A binder for this site had to fit a surface rich in lysine and arginine, where flexible, positively charged side chains lay among small polar groups and scattered nonpolar patches. Covering such a surface strips water from charged groups, a cost that new interactions must repay. The target was a DUF5997 family protein from Allokutzneria, possibly a single domain of it, and the binder was a 66-residue minibinder.

Target sequence: MKSPKSQTMKPSTAAKKLEVYLEATPAEFQEGVVSREELNALQADPPQWLRDLRRDGPFPRQVLALKLGVSISGLARGGITEALTSDQVEEIKAANPDWLRRERSVQVETLKEAARLKQRKAAQDH

Starting binder sequence: SAFIQFLIDIAYELGDEPFRKALERIKAAEDAGEYTDDDEAELEDLIDEHGDYLKLRIIKWRLANQ

The two are predicted to dock like this:
């Protein structure tokens, strides 16, 4: 039984905070609840399985989106429905498919619009 | 929070009832002082699922409410 003093979270929530793909974690990690203390311990001193997942994947969508330079919705539009390993990510980058180029452009335009909004706000404050 | 209410308002604009109902449940938990890490993770997933449009709306809202 986990400590009653700690806020607990689902394994899916903990995996998200650790930036790893839940289904690739050890079975015992997936089978219980995760306390804040356990999460903090994993972050402070990552075991080998956590280091391996962070390095090689398979990666969760949040990490894939960052690695490919696209949004999470852009991954979906590109047909990426599964977690991918580091090797698979590099293969996609090397292939540089039309959807990847398109989605990277969408992300760049989103960032440009955000910068424009911040610039307009700064000008209004003067 | 005013932020989650803003997201609820957008869900009404979109006519997206599953999105709105999930946001209302999360806001109710927040108002009751029962907001958890699981609620935060769900909120982040909901925002990510609604893509670049919502993210720009959030940026504009945050700039206006500084």
């Amino acid at each position: 039984m986990k400590s009653p003093k700690s806020q607990t979270m689902k394994p899916s929530t903990a995996a998200k905070k650790l930036e790893v793909y839940l289904e690739a974690t050890p079975a015992e990690f997936q089978e219980g609840v995760v306390s804040r203390e356990e999460l903090n311990a994993l972050q402070a001193d990552p075991p080998q399985w956590l280091r391996d997942l962070r390095r090689d994947g398979p990666f969760p969508r949040q990490v894939l989106a960052l690695k490919l330079g696209v949004s999470i919705s852009g991954l979906a539009r590109g047909g990426i429905t599964e977690a991918l390993t580091s090797d698979q990510v590099e293969e996609i980058k090397a292939a540089n498919p039309d959807w990847l180029r398109r989605e990277r452009s969408v992300q760049v335009e989103t960032l440009k619009e955000a910068a424009r909004l911040k610039q307009r706000k700064a000008a209004q404050d003067h | 929070s005013a932020f989650i209410q803003f997201l609820i308002d957008i869900a009404y604009e979109l006519g997206d009832e599953p999105f709105r109902k999930a946001l209302e449940r999360i806001k109710a938990a927040e108002d009751a002082g029962e907001y958890t890490d699981d609620d935060e993770a769900e909120l982040e997933d909901l925002i990510d699922e609604h893509g670049d449009y919502l993210k720009l709306r959030i940026i504009k809202w945050r700039l206006a409410n500084q």

All structures and binding changes were computed, not measured. Each mutant was made from the best design so far, called the reference, and compared with it.

The first edit, E49M, replaced a glutamate in the binder's third helix that had no stable contact with the target. Following this edit, the complex showed essentially unchanged predicted binding, and the starting design remained the reference. Methionine found no lasting partner either, although binder Lys60 now rested against target Leu117.

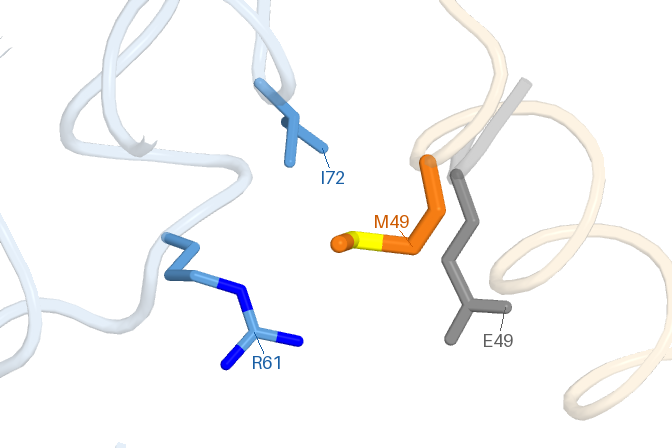
E49M near target Arg61 and Ile72, with the old side chain in gray, the new one in orange and target residues in blue. Each close-up shows one of several predicted models, with close polar atoms joined by dashes; the text goes by what most predictions agree on, which may be fewer bonds.

D48E+L56M altered binder Asp48, which lay against target Ile72, and Leu56 in the fourth helix, which touched target Thr110, Glu113 and Ala114. The mutant was flagged as probably indistinguishable from the reference and was set aside. Glu48 kept its contact and added a salt bridge to target Lys16, while Met56 met target Glu113 and Leu117, the latter also touched by binder Lys60. The rearranged contacts apparently offered no net advantage.

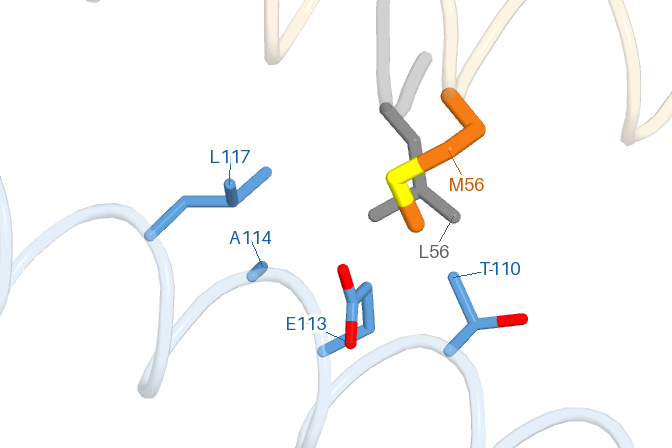
L56M beside target Thr110, Glu113, Ala114 and Leu117.

D38F changed a third-helix aspartate that nestled against target Met9 and Lys10 and hydrogen-bonded to Thr13 and the Lys10 backbone. With this edit, the complex was expected to form far less readily, and the mutant was dropped. No reliable binding arrangement emerged. A phenyl ring cannot replace those hydrogen bonds, and it may also have been too bulky.

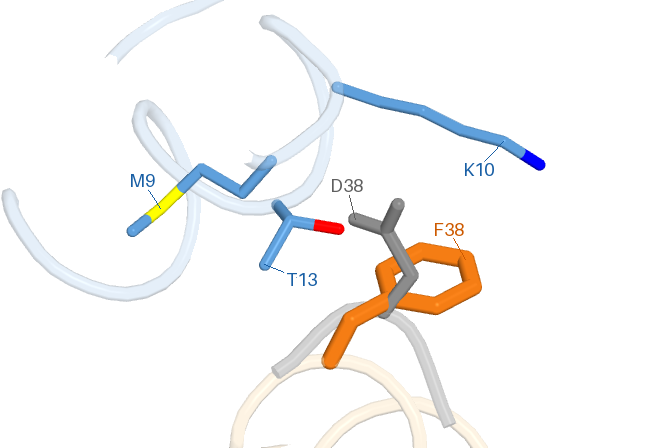
D38F laid onto the earlier pose, with target Met9, Lys10 and Thr13.

D38V replaced the same hydrogen-bonding aspartate with a small, branched side chain. Following this edit, predicted binding was severely impaired, so Asp38 stayed. Again the binder could not be placed with confidence. Since valine is close to aspartate in size, loss of the carboxylate explained both results better than bulk did.

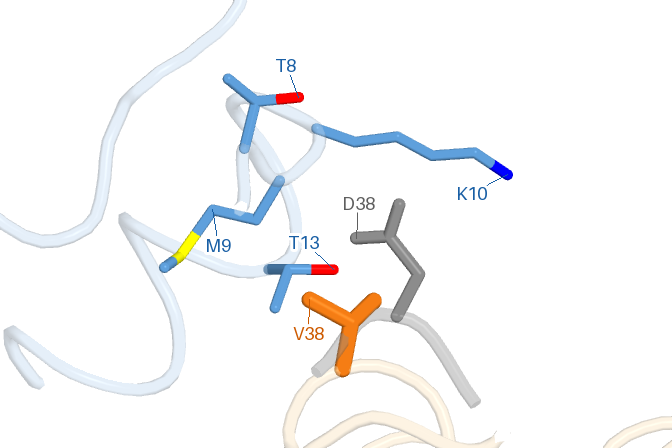
D38V laid onto the earlier pose, with target Thr8, Met9, Lys10 and Thr13.

K60R exchanged a fourth-helix lysine that only grazed target Leu117. It registered as probably no different from the reference in modelled binding and was not kept. Arg60 lay against Leu117 and formed a salt bridge with target Glu113, but such a pair may scarcely repay the water it displaces.

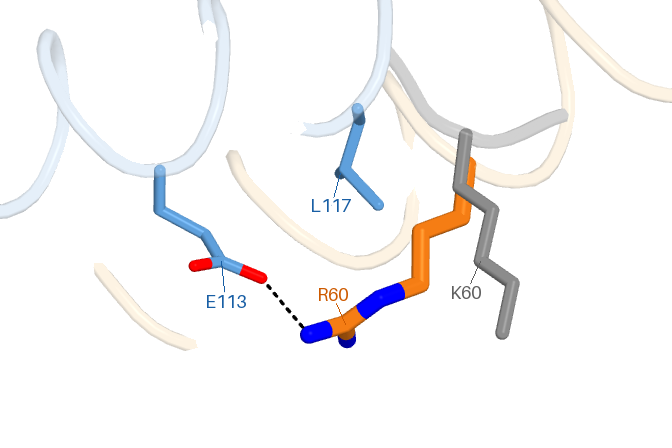
K60R beside target Glu113 and Leu117.

I59V shortened a fourth-helix isoleucine that sat against target Ala114. With valine there, the complex was predicted to form more readily, and this mutant became the reference. Val59 contacted target Leu117 instead, as did binder Lys60. The smaller side chain may have let the helices settle together more comfortably; the Lys60 contact had appeared before without benefit.

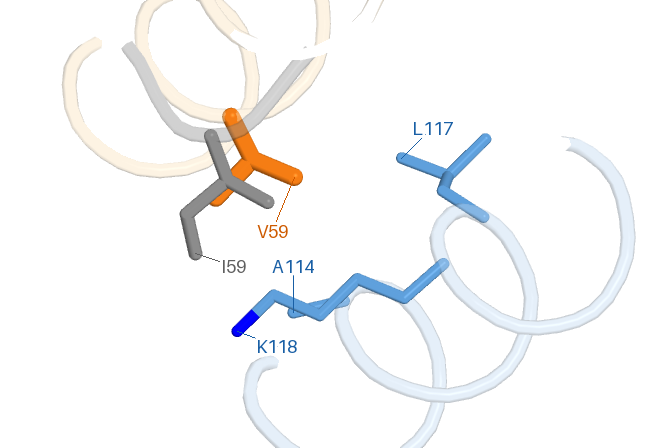
I59V beside target Ala114, Leu117 and Lys118.

D52P+K55F changed two more fourth-helix residues. In the reference, binder Asp52 only brushed target Ser71, Ser73, Arg77, Val106 and Thr110, and binder Lys55 had no consistent partner. Following these edits, the complex showed improved predicted binding, and both were carried forward. Pro52 rested on target Thr110, and Phe55 covered target Thr110, Leu111 and Ala114. Trading little-used charges for nonpolar packing plausibly helped, though neither edit was tested alone.

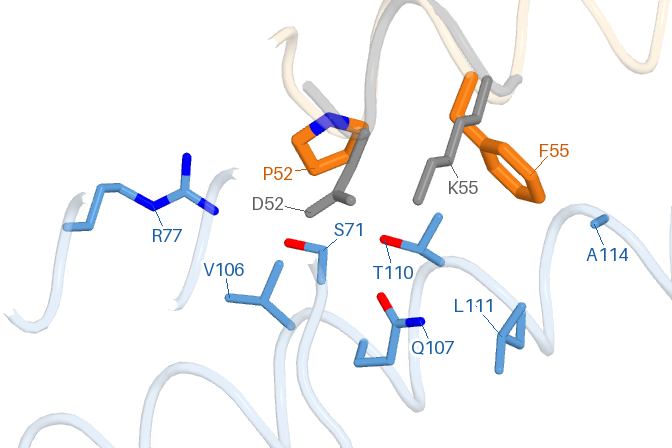
D52P+K55F with target residues including Ser71, Arg77, Thr110, Leu111 and Ala114.

E49D shortened binder Glu49, which by now lay along target Arg61 and formed a salt bridge with it. The mutant was flagged as probably equivalent to the reference, which was retained. Asp49 lost the packing but kept the salt bridge, suggesting that either length of acid could serve.

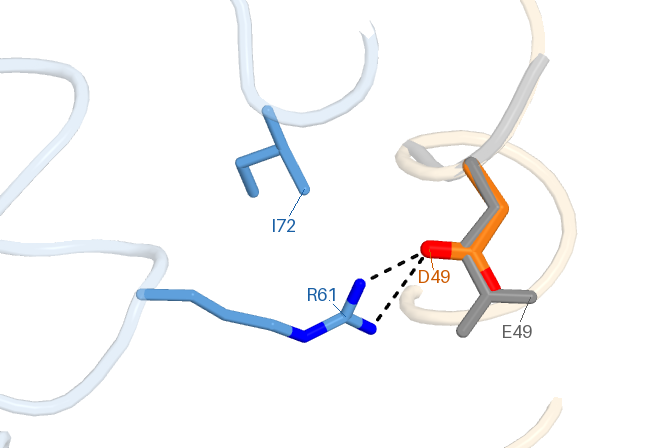
E49D near target Arg61 and Ile72.

D37I+Q66F replaced binder Asp37, which touched target Met9 and Lys17 from the third helix and paired with target Arg36, and the binder's terminal Gln66, which skimmed target Lys121 and Asp125. With both edits, the complex was expected to form about as readily, and neither was adopted. Ile37 lay against target Pro4, Met9 and Lys17, perhaps offsetting the lost salt bridge, while Phe66 found no stable contact.

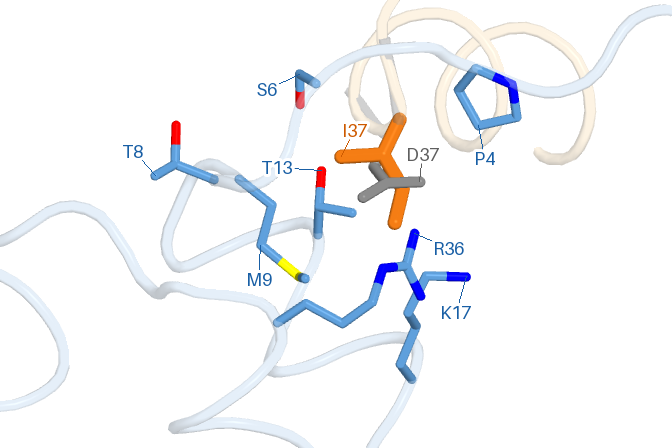
D37I with target residues including Pro4, Met9, Lys17 and Arg36.

D37E+F55H lengthened that same aspartate and replaced the binder's phenyl ring over target Thr110, Leu111 and Ala114. Following the pair, computed binding was about unchanged, and the reference stood. Glu37 formed salt bridges with target Lys17 and Arg36, whereas His55 made no persistent contact. Either a gain offset a loss, or Phe55 mattered less than its contacts implied.

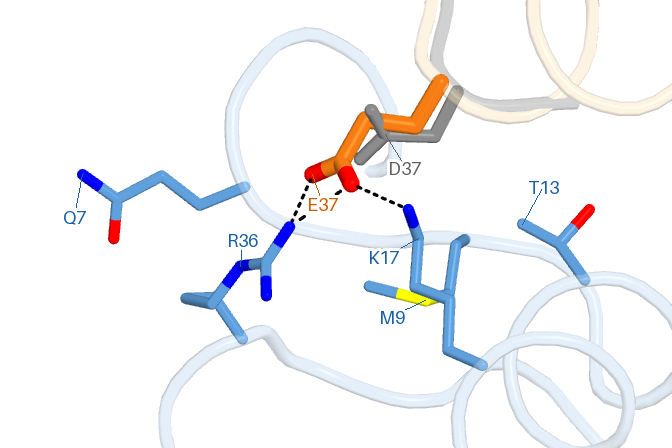
D37E with target Gln7, Met9, Thr13, Lys17 and Arg36.

L56F put an aromatic ring in place of the binder leucine lying on target Thr110, Glu113 and Ala114. This mutant was flagged as probably far looser in modelled binding and was discarded. Phe56 retained only Glu113, and binder Pro52 lost its contact with target Thr110. The rigid ring seemingly fitted poorly between the helices and disturbed neighbouring packing.

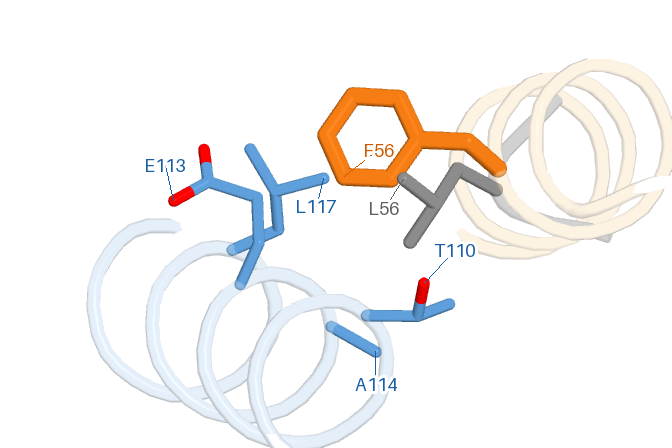
L56F beside target Thr110, Glu113, Ala114 and Leu117.

L56Q offered the same three target residues a polar amide instead of leucine. With glutamine there, the complex was predicted to form less readily, so Leu56 stayed. Gln56 touched target Glu113 and hydrogen-bonded to the backbone of target Thr110, which perhaps did not repay partial burial of the amide. Together with the earlier tolerance of methionine, this suggested a preference for nonpolar, nonaromatic side chains.

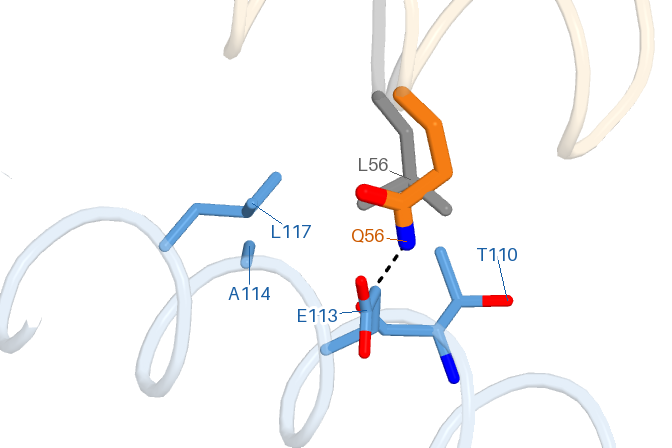
L56Q beside target Thr110, Glu113, Ala114 and Leu117.

H50R changed a binder loop histidine that made a backbone hydrogen bond to target Ser73. Following this edit, predicted binding improved, and the mutant became the reference. Arg50 made only glancing contact with Ser73, so the contacts did not explain the gain.

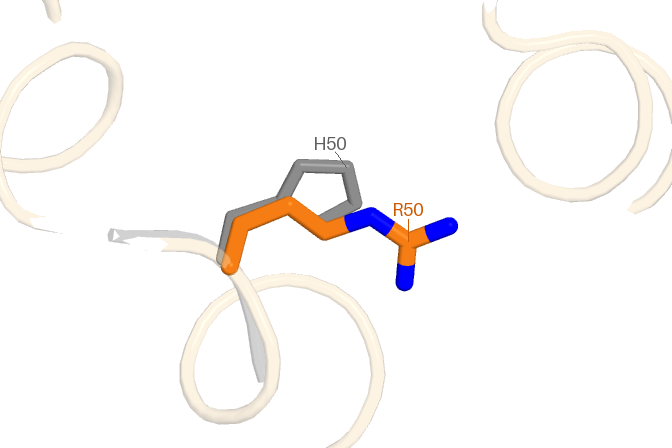
H50R, with no target residue close enough to be drawn.

D37S+D48G removed two third-helix acids: Asp37, then against target Pro4, Met9 and Lys17, and Asp48, against target Ile72. The prediction marked this mutant as probably much looser than the reference, and it was dropped. The binder shifted, leaving Ser37 without a steady partner and Gly48 just grazing target Val108. Binder Asp45 lost its salt bridge to target Arg61, and binder Pro52 left target Thr110. Reduced packing, lost charge or glycine's weakening of the helix could each have contributed.

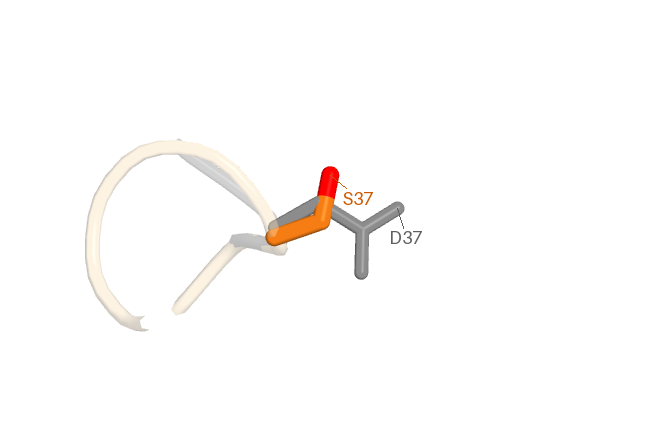
D37S, with the old binder laid onto the new pose and no target residue close enough to be drawn.

D38S+E44D altered binder Asp38, still hydrogen-bonded to target Lys10 and Thr13, and binder Glu44, which lay against target Lys16 in a salt bridge. With these edits, the complex was expected to form far less readily, and neither was kept. No trustworthy pose was obtained. The result fitted a need for the Asp38 carboxylate, although a contribution from E44D could not be excluded.

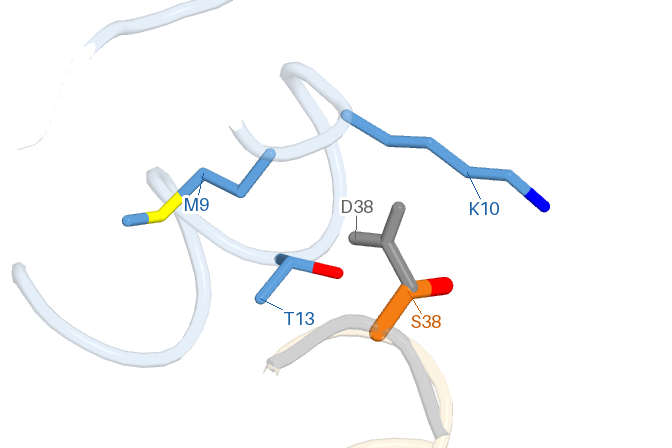
D38S laid onto the earlier pose, with target Met9, Lys10 and Thr13.

L43K placed a positive charge at a third-helix position with no sustained target contact. Following this edit, modelled binding was essentially unchanged, and the reference was retained. Lys43 also engaged nothing steadily, which probably explained its small effect.

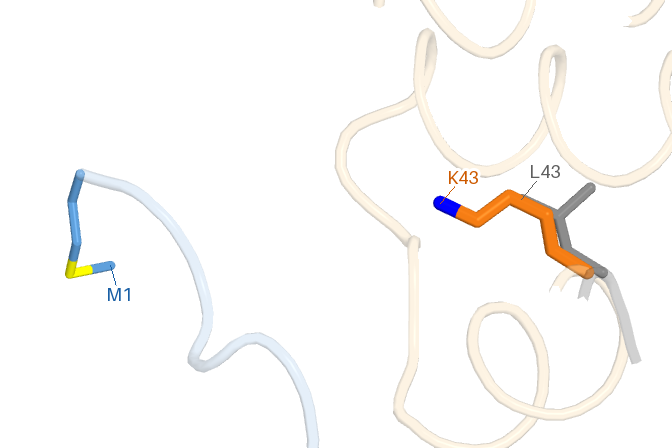
L43K with target Met1.

The best design overall carried I59V+D52P+K55F+H50R. It was predicted to bind far better than the starting design, and its interface was modelled with confidence.

Final binder sequence: SAFIQFLIDIAYELGDEPFRKALERIKAAEDAGEYTDDDEAELEDLIDERGPYLFLRIVKWRLANQ

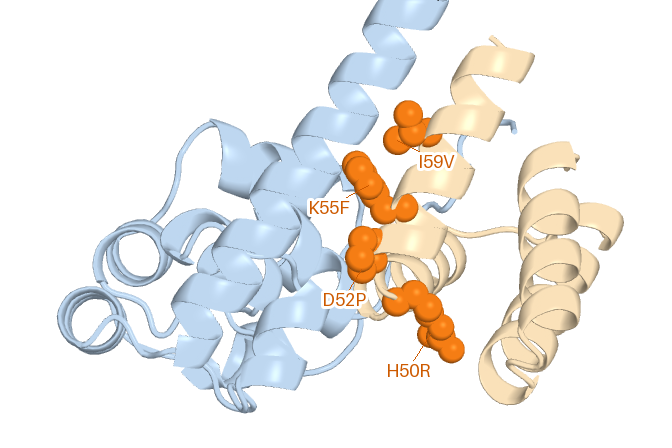
The final complex, with the target in pale blue, the binder in pale orange and the side chains that differ from the start as orange spheres.

The predictions favored a binder with two chemically distinct contact surfaces. On the acidic third helix, the clearest requirement was Asp38, hydrogen-bonded to target Thr13 and the Lys10 backbone. Binder Glu44, Asp45 and Glu49 supplied salt bridges to target Lys16 and Arg61 between them, while binder Asp37, Ala41 and Asp48 added packing. The fourth helix presented mostly nonpolar side chains to the target helix from Thr110 to Lys121: Pro52 and Phe55, favored as a pair, leucine or possibly methionine at 56, valine rather than isoleucine at 59, and Leu63, which was never varied. Arginine was preferred to histidine at binder position 50, for no evident structural reason.

Extra salt bridges and edits away from the interface brought no clear predicted gain. The changes to avoid in the binder were replacing Asp38, putting an aromatic ring or a polar amide at 56, and cutting positions 37 and 48 back to serine and glycine together.